The target is bacterial dihydropteroate synthase: MFVIGERINGMFRSVARAIRERDAAAIADLARRQVAAGAQALDLNTGPTGDDPAEVMTWLVQTVQEAVDVPLSMDSPKPAVVAAGLRACRGRAIINSTTGARERLDALLPLAQEFGASLIALTIDERGIPRNAAARAEIALGIVAAAVEAGLPTDRLYLDPIVLPVSAAQDQCREALEAIGAFRSLCQPPPHILIGLSNVSQGAPNRPLINRTYLVMAMALGVDAAIADPLDRDLMDALRTASILLNQEIYAEGYLQPQPAA

The starting binder is a nanobody (VHH): QVQLVESGGGLVQPGGSLRLSCVDSRSLLSDYLTNWYRQAPGKERELVAALFTEGMTLYADSVKGRFTISRDNAKNTVYLQMRDLKPEDTAVYYCNLGGRSSSPDFPWGQGTQVTVSS

The two are predicted to dock like this:
């Protein structure tokens, strides 16, 4: 299970303050804490800012990559902000995200190729929210076809079934899970399957319980990556336990104990 | 720092309409996604409408077909257009940050009261 840590995001109040004040030590500390907790990559989102978001993204990338050596996910709806992050990044990068919309694919596939980046693709297009798993799979097939045409290896493609809030779209929680199975059979080698986990509980009470329950369900169905909160210990314990039960990690009695890092 | 302010509530009769406004005095709403929530007396706050990237919108089942969320970037405003209002829609309405892969923790504003009664 590939975990992308979600916490360096200006939508969190403490991160918004650190960005406003250019508090590199606070950002670096948050980056190190997420990696120590089990994040294998870090998502960078400027959030709402009074500054140029491309400049903020550049600063975030520079700050984080001095502190940790993991892939960085450039999380922005604006291709110019994504490009600024890609230019600043020394290591492996992930674009978060494209959609199935032709305009988005045309803007972001060339960037993925230029920078050797992986690409997260939301299974939505100009038609709006997909009705069910089959609609998600149809859009996913179009995304895979566009990626193949552009020469992007499918192992650098992460398909996102679009996790929606249980509080507003309860029926879609199951549809996103069912789409996971359909995505695994789209091509060989199969693309990665990623969820933005925290969306499932947006606007609901008991968010930690909802998030960890949904993650375990998604893992059982074959999701192999998640944008999630690695600082939620119960979530990470559930993830590690599920990985063992799915025969993806070796069982040892101390499996919940911190392991020496590489 | 984000400071979202809600307005446009009031007293209306069943079947009436209201348009709520959400503004941020300190940042551009076009730089982030915004949701509407409501809280009736004695109940938990619930998501009513979500505005996601690429123009995607979601609605709670109880308001589908009656409420519309939209954004006017020129006015830096997110709206909730409410039609065919019912007594069950009586609540304090709030806007706050949304996002498909994040967990916002910005404080709630004062909200705007909507009361539907004859």

The site is a pocket with polar strand residues, including the target's Asp75, Asn96 and Asp160, beside nonpolar Leu122 and Ile227. Its surrounding loops carry Met11, Pro48, Ile129 and Gln202. Numbering is sequential along each chain rather than by an antibody scheme. All structures and outcomes are computed predictions, and no binding was measured.

For the Leu28Phe, Phe52Tyr, Ser102Asn and Phe106Gly candidate, predicted binding strength grows. In CDR3, Asn102 hydrogen-bonds to the target's Glu6 and rests against Ile227, where serine made only glancing contacts. This may offset Gly106 giving up phenylalanine's packing against target Met11, Phe12, Arg13 and Ala16. Binder positions 28 and 52 make little contact either way. The candidate becomes the current lead.

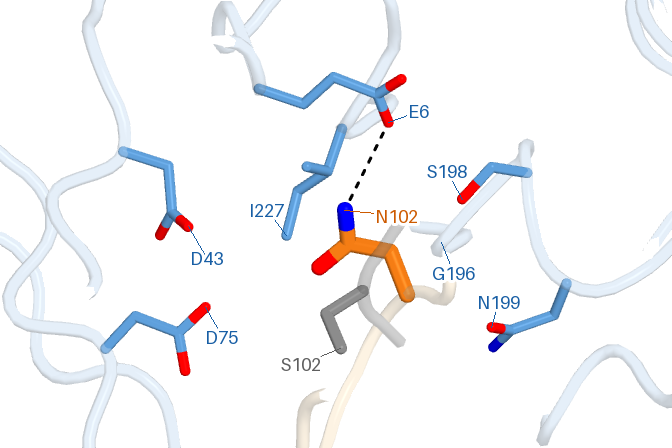
Ser102Asn is overlaid near target Glu6 and Ile227, with the old side chain gray, the new one orange and target residues blue. Each close-up shows one of several predicted models, with close polar atoms joined by dashes; the description keeps to bonds found in a majority of the models.

Tyr32Ser and Ser101Pro together make the binder's predicted binding far worse, and no reliable pose emerges. In CDR1, Tyr32 lies against the target's Met11, Gly47 and Pro48, a surface serine is probably too small to cover. Ser101 hydrogen-bonds to target Asn96 and, through its backbone, Asn199, whereas proline lacks both a hydroxyl and a backbone NH.

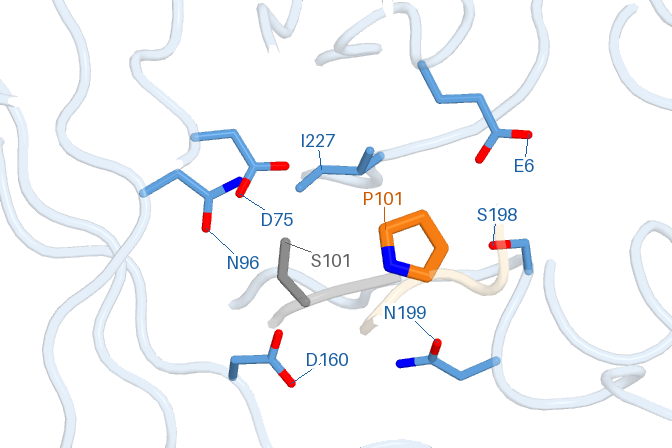
Ser101Pro is laid onto the earlier pose near target Asn96 and Asn199.

With Met56Ala, Asp105Gly and Pro107Ala in place, the binder is predicted to fall far short of the current lead. Ala56 in CDR2 loses the target's Ile129, Gly105 forfeits a salt bridge to Arg207, and position 107 remains marginal. The binder's Asn35 also loses its hydrogen bond to target Gln202. The lost bonds may outweigh a new salt bridge from binder Arg100 to target Asp75.

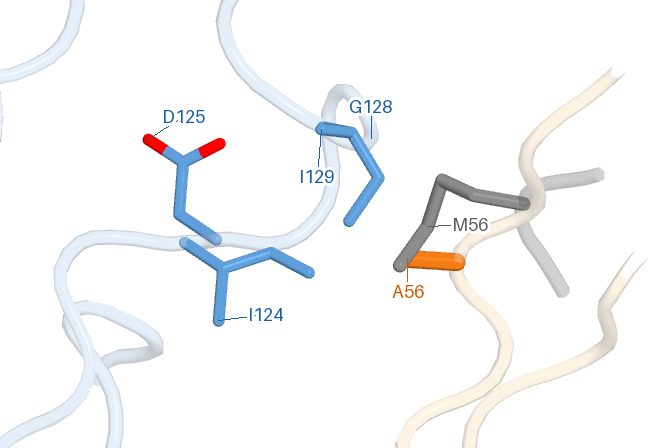
Met56Ala is shown with target Ile124, Gly128 and Ile129.

For the Asp31Ser and Glu54Ala candidate, predicted binding strength shrinks sharply, and the binder cannot be placed with confidence. Asp31 forms a salt bridge with the target's Lys78, while Glu54 only grazes Thr99. The lost charge pair is the likelier cause, although neither substitution is tested alone.

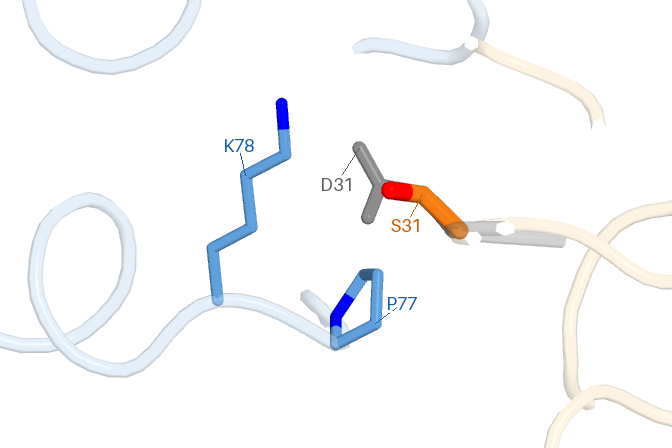
Asp31Ser is shown with target Pro77 and Lys78.

Tyr52Ile and Leu58Trp make modelled binding far worse, leaving the pose uncertain. Both sit in CDR2, where Tyr52 brushes the target's Leu164 and Pro165, and Leu58 fits against Ile129 and Pro165. Tryptophan may crowd this nonpolar patch, or branched isoleucine may replace the ring poorly.

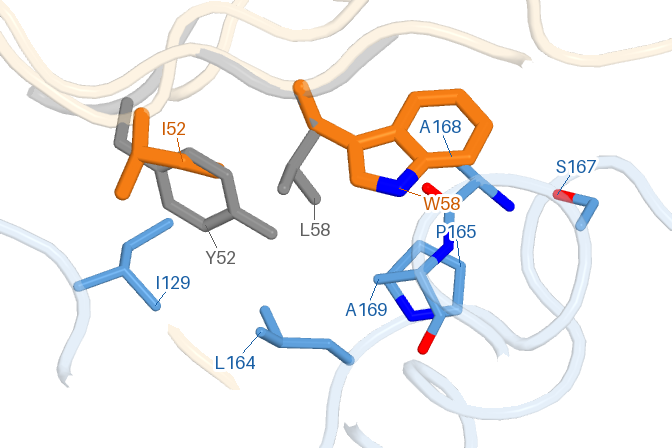
Leu58Trp and Tyr52Ile are laid onto the earlier pose near target Ile129, Leu164 and Pro165.

With Arg100Tyr and Pro104Ser in place, the binder outperforms the current lead in predicted binding. Arg100 lies against the target's Pro77, close to the like charge of target Arg104. Tyr100 instead meets Leu122 and Ile124, plausibly trading repulsion for hydrophobic contact. The binder's Ser104 adds target Met11 to the existing Phe12 contact, and its Gly106 gains a backbone hydrogen bond with Met11. Both substitutions are carried forward.

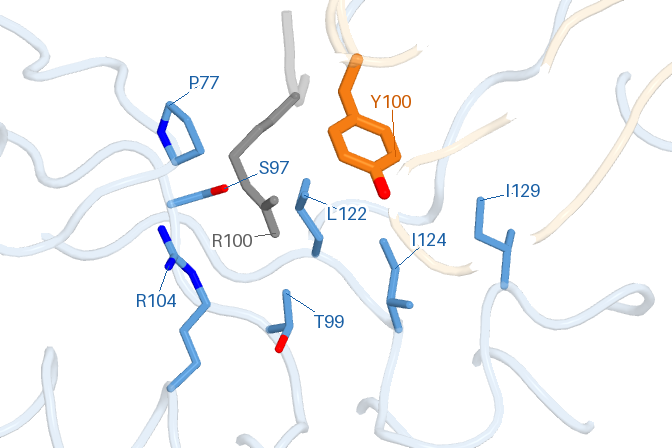
Arg100Tyr is shown with target Pro77, Arg104, Leu122 and Ile124.

For the Met56Gly and Ser104Asp candidate, predicted binding strength persists at about the same level. Gly56 gives up packing against the target's Ile129 and Arg131, and Asp104 trades Met11 and Phe12 for a salt bridge with Arg207. Gains and losses may cancel, and the earlier Met56Ala now seems less likely to explain its candidate's drop. The current lead stays.

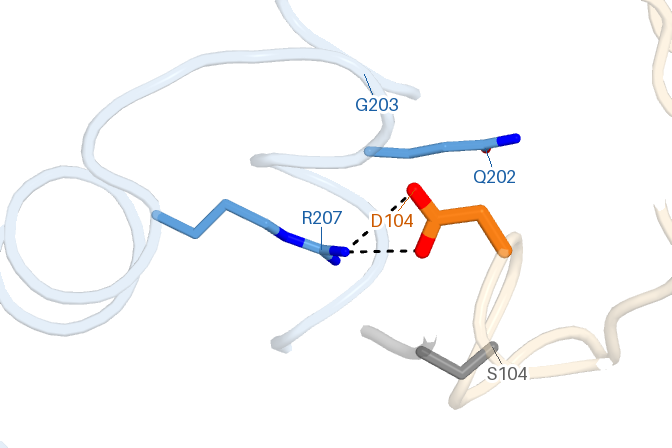
Ser104Asp is overlaid near target Gln202 and Arg207.

Thr53Ile and Gly98Ser make the binder's predicted binding better. Thr53 in CDR2 has no lasting contact, whereas Ile53 reaches the target's Leu122 and Ile124, a surface suited to an aliphatic side chain. Position 98 in CDR3 remains peripheral, and the binder's Tyr52 gains a hydrogen bond to target Gln202. This candidate becomes the current lead.

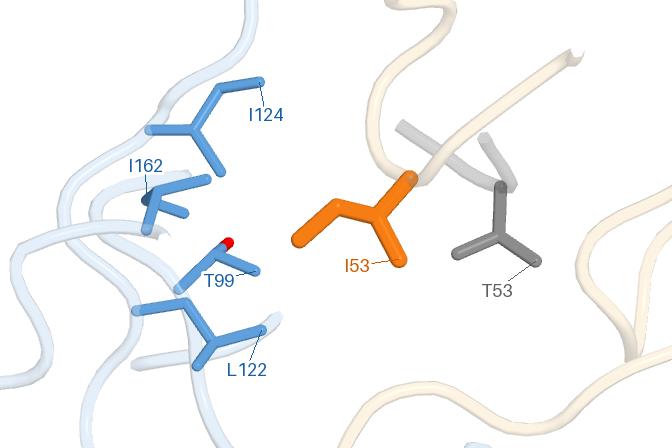
Thr53Ile is overlaid near target Leu122 and Ile124.

With Tyr32Ser, Leu58Asp, Tyr59Leu and Leu97Arg in place, the binder is predicted to underperform the current lead by a wide margin, and its pose changes. Ser32 loses tyrosine's hold on the target's Met11, Gly47 and Pro48. Asp58 leaves nonpolar Leu164 and Pro165 to pair with Arg13, while binder positions 59 and 97 lose their light contacts. Removing hydrophobic anchors probably undermines the original orientation.

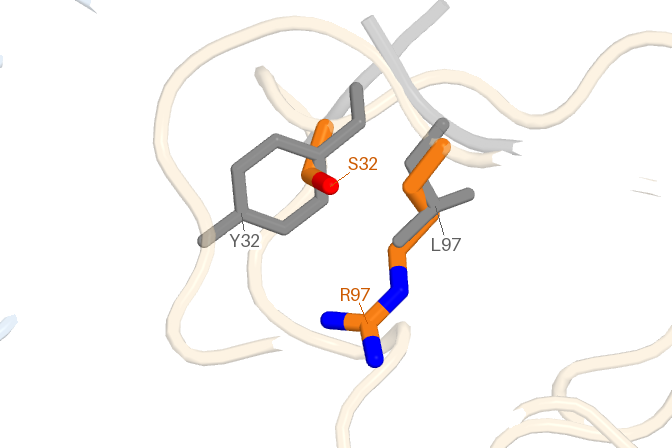
Tyr32Ser and Leu97Arg are overlaid, with no target residue near enough to draw.

For the Ser27Pro, Tyr52Thr, Leu97Thr and Ser98Thr candidate, predicted binding strength falls steeply, with no dependable pose. Threonine is probably too short to reproduce Tyr52's contacts with the target's Leu164 and Gln202. The other replaced residues make little or no contact, though changing them could alter loop shape.

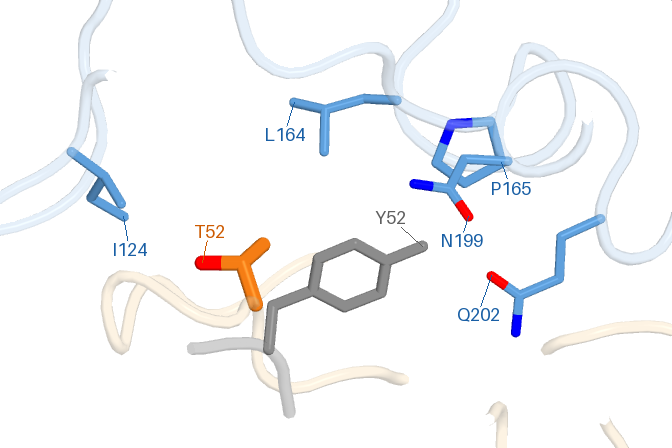
Tyr52Thr is laid onto the earlier pose near target Leu164 and Gln202.

Leu33Asn, Met56Gly and Asn102Gly make modelled binding better. Asn102 rests against the target's Glu6, whereas Gly102 forms backbone hydrogen bonds to Asn199 and Arg207, perhaps because glycine lets CDR3 bend more freely. Binder position 33 has no steady contact before or after. Gly56 sheds methionine's packing around target Ile124 and Ile129, but the binder's Tyr52 now meets Ile129 and its Ile53 meets Pro77. All are carried forward.

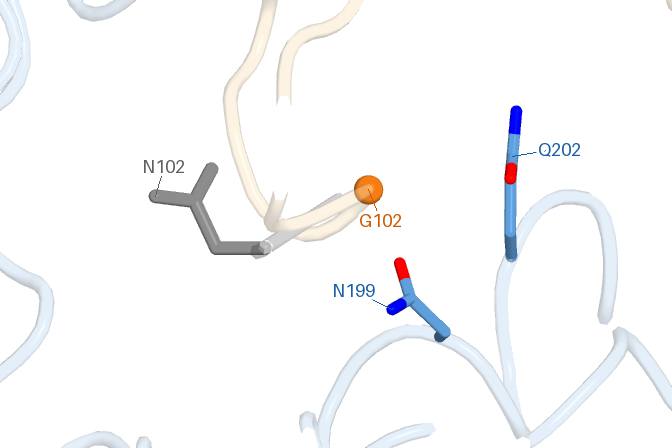
Asn102Gly is overlaid near target Asn199 and Gln202.

With Ser101Lys and Gly106Tyr in place, the binder underperforms the current lead in predicted binding. Ser101 hydrogen-bonds to the target's Glu6, while Lys101 keeps contact there and adds a salt bridge to Asp43. Tyr106 exchanges a backbone hydrogen bond with target Met11 for packing against Met11 and Pro48. The binder's Tyr100 loses target Asn96 and Asp160, suggesting that the added bulk unsettles it.

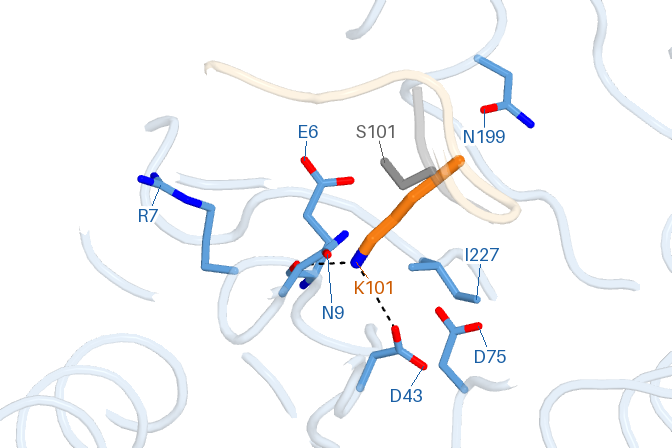
Ser101Lys is shown with target Glu6, Asp43 and Ile227.

For the Glu54Arg and Ser104Leu candidate, predicted binding strength shrinks. Glu54 lies against the target's Thr99 and Ile124, whereas Arg54 pairs with Asp75 and hydrogen-bonds within the pocket but approaches target Arg104. Leu104 extends serine's Met11 contact to target Asn9 and Phe12. Repulsion and the loss of binder Arg26's salt bridge to target Asp51 may outweigh these gains.

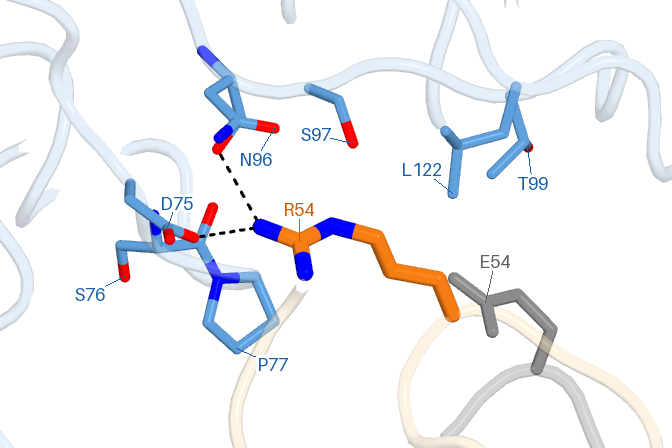
Glu54Arg is shown with target Asp75, Asn96 and Thr99.

Asn35Arg, Tyr52Phe, Leu97Ile and Gly99Asp make the binder's predicted binding far worse. Arg35 retains the hydrogen bond to the target's Gln202, and Phe52 and Ile97 retain Ile129 and Met11, respectively. Asp99 turns glycine's light contacts into hydrogen bonds with target Asn9 and Asn45, but brings negative charge near Asp75, a plausible penalty. Binder Arg26 again loses target Asp51.

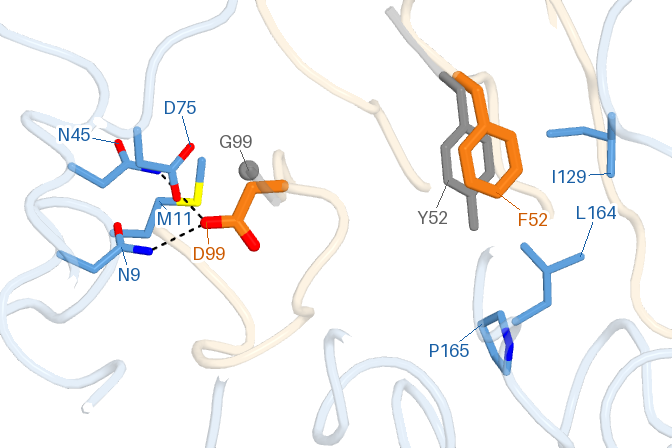
Gly99Asp and Tyr52Phe are shown with target Asn9, Asn45, Asp75 and Ile129.

The best design carries Leu28Phe, Leu33Asn, Phe52Tyr, Thr53Ile, Met56Gly, Gly98Ser, Arg100Tyr, Ser102Gly, Pro104Ser and Phe106Gly. It is predicted to bind far better than the start, with a confidently modelled interface: QVQLVESGGGLVQPGGSLRLSCVDSRSFLSDYNTNWYRQAPGKERELVAALYIEGGTLYADSVKGRFTISRDNAKNTVYLQMRDLKPEDTAVYYCNLSGYSGSSDGPWGQGTQVTVSS

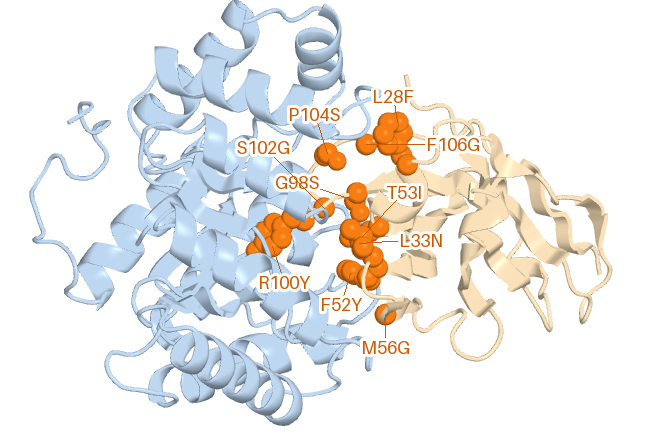
The final complex shows the target in pale blue, the binder in pale orange and the changed side chains as orange spheres.

Although no substitution is tested alone, the predictions favor a tyrosine at binder position 100, covering target Leu122 and Ile227 and hydrogen-bonding to Asp160. They favor small CDR3 residues nearby: Ser101 for target Glu6, Gly102 for Asn199 and Arg207, and Gly106 for Met11. Around the pocket, the preferred hydrophobic pairings are binder Tyr32 with target Met11 and Pro48, Tyr52 with Ile129, Ile53 with Pro77, and Leu58 with Leu164 and Pro165. Polar support comes from binder Arg26, Asp31, Asn35 and Asp105, opposite target Asp51, Lys78, Gln202 and Arg13, respectively. The predictions disfavor removing the rings at binder positions 32 and 52, putting proline or lysine at 101, and placing like charges near target Asp75 or Arg104, even when new contacts come with them.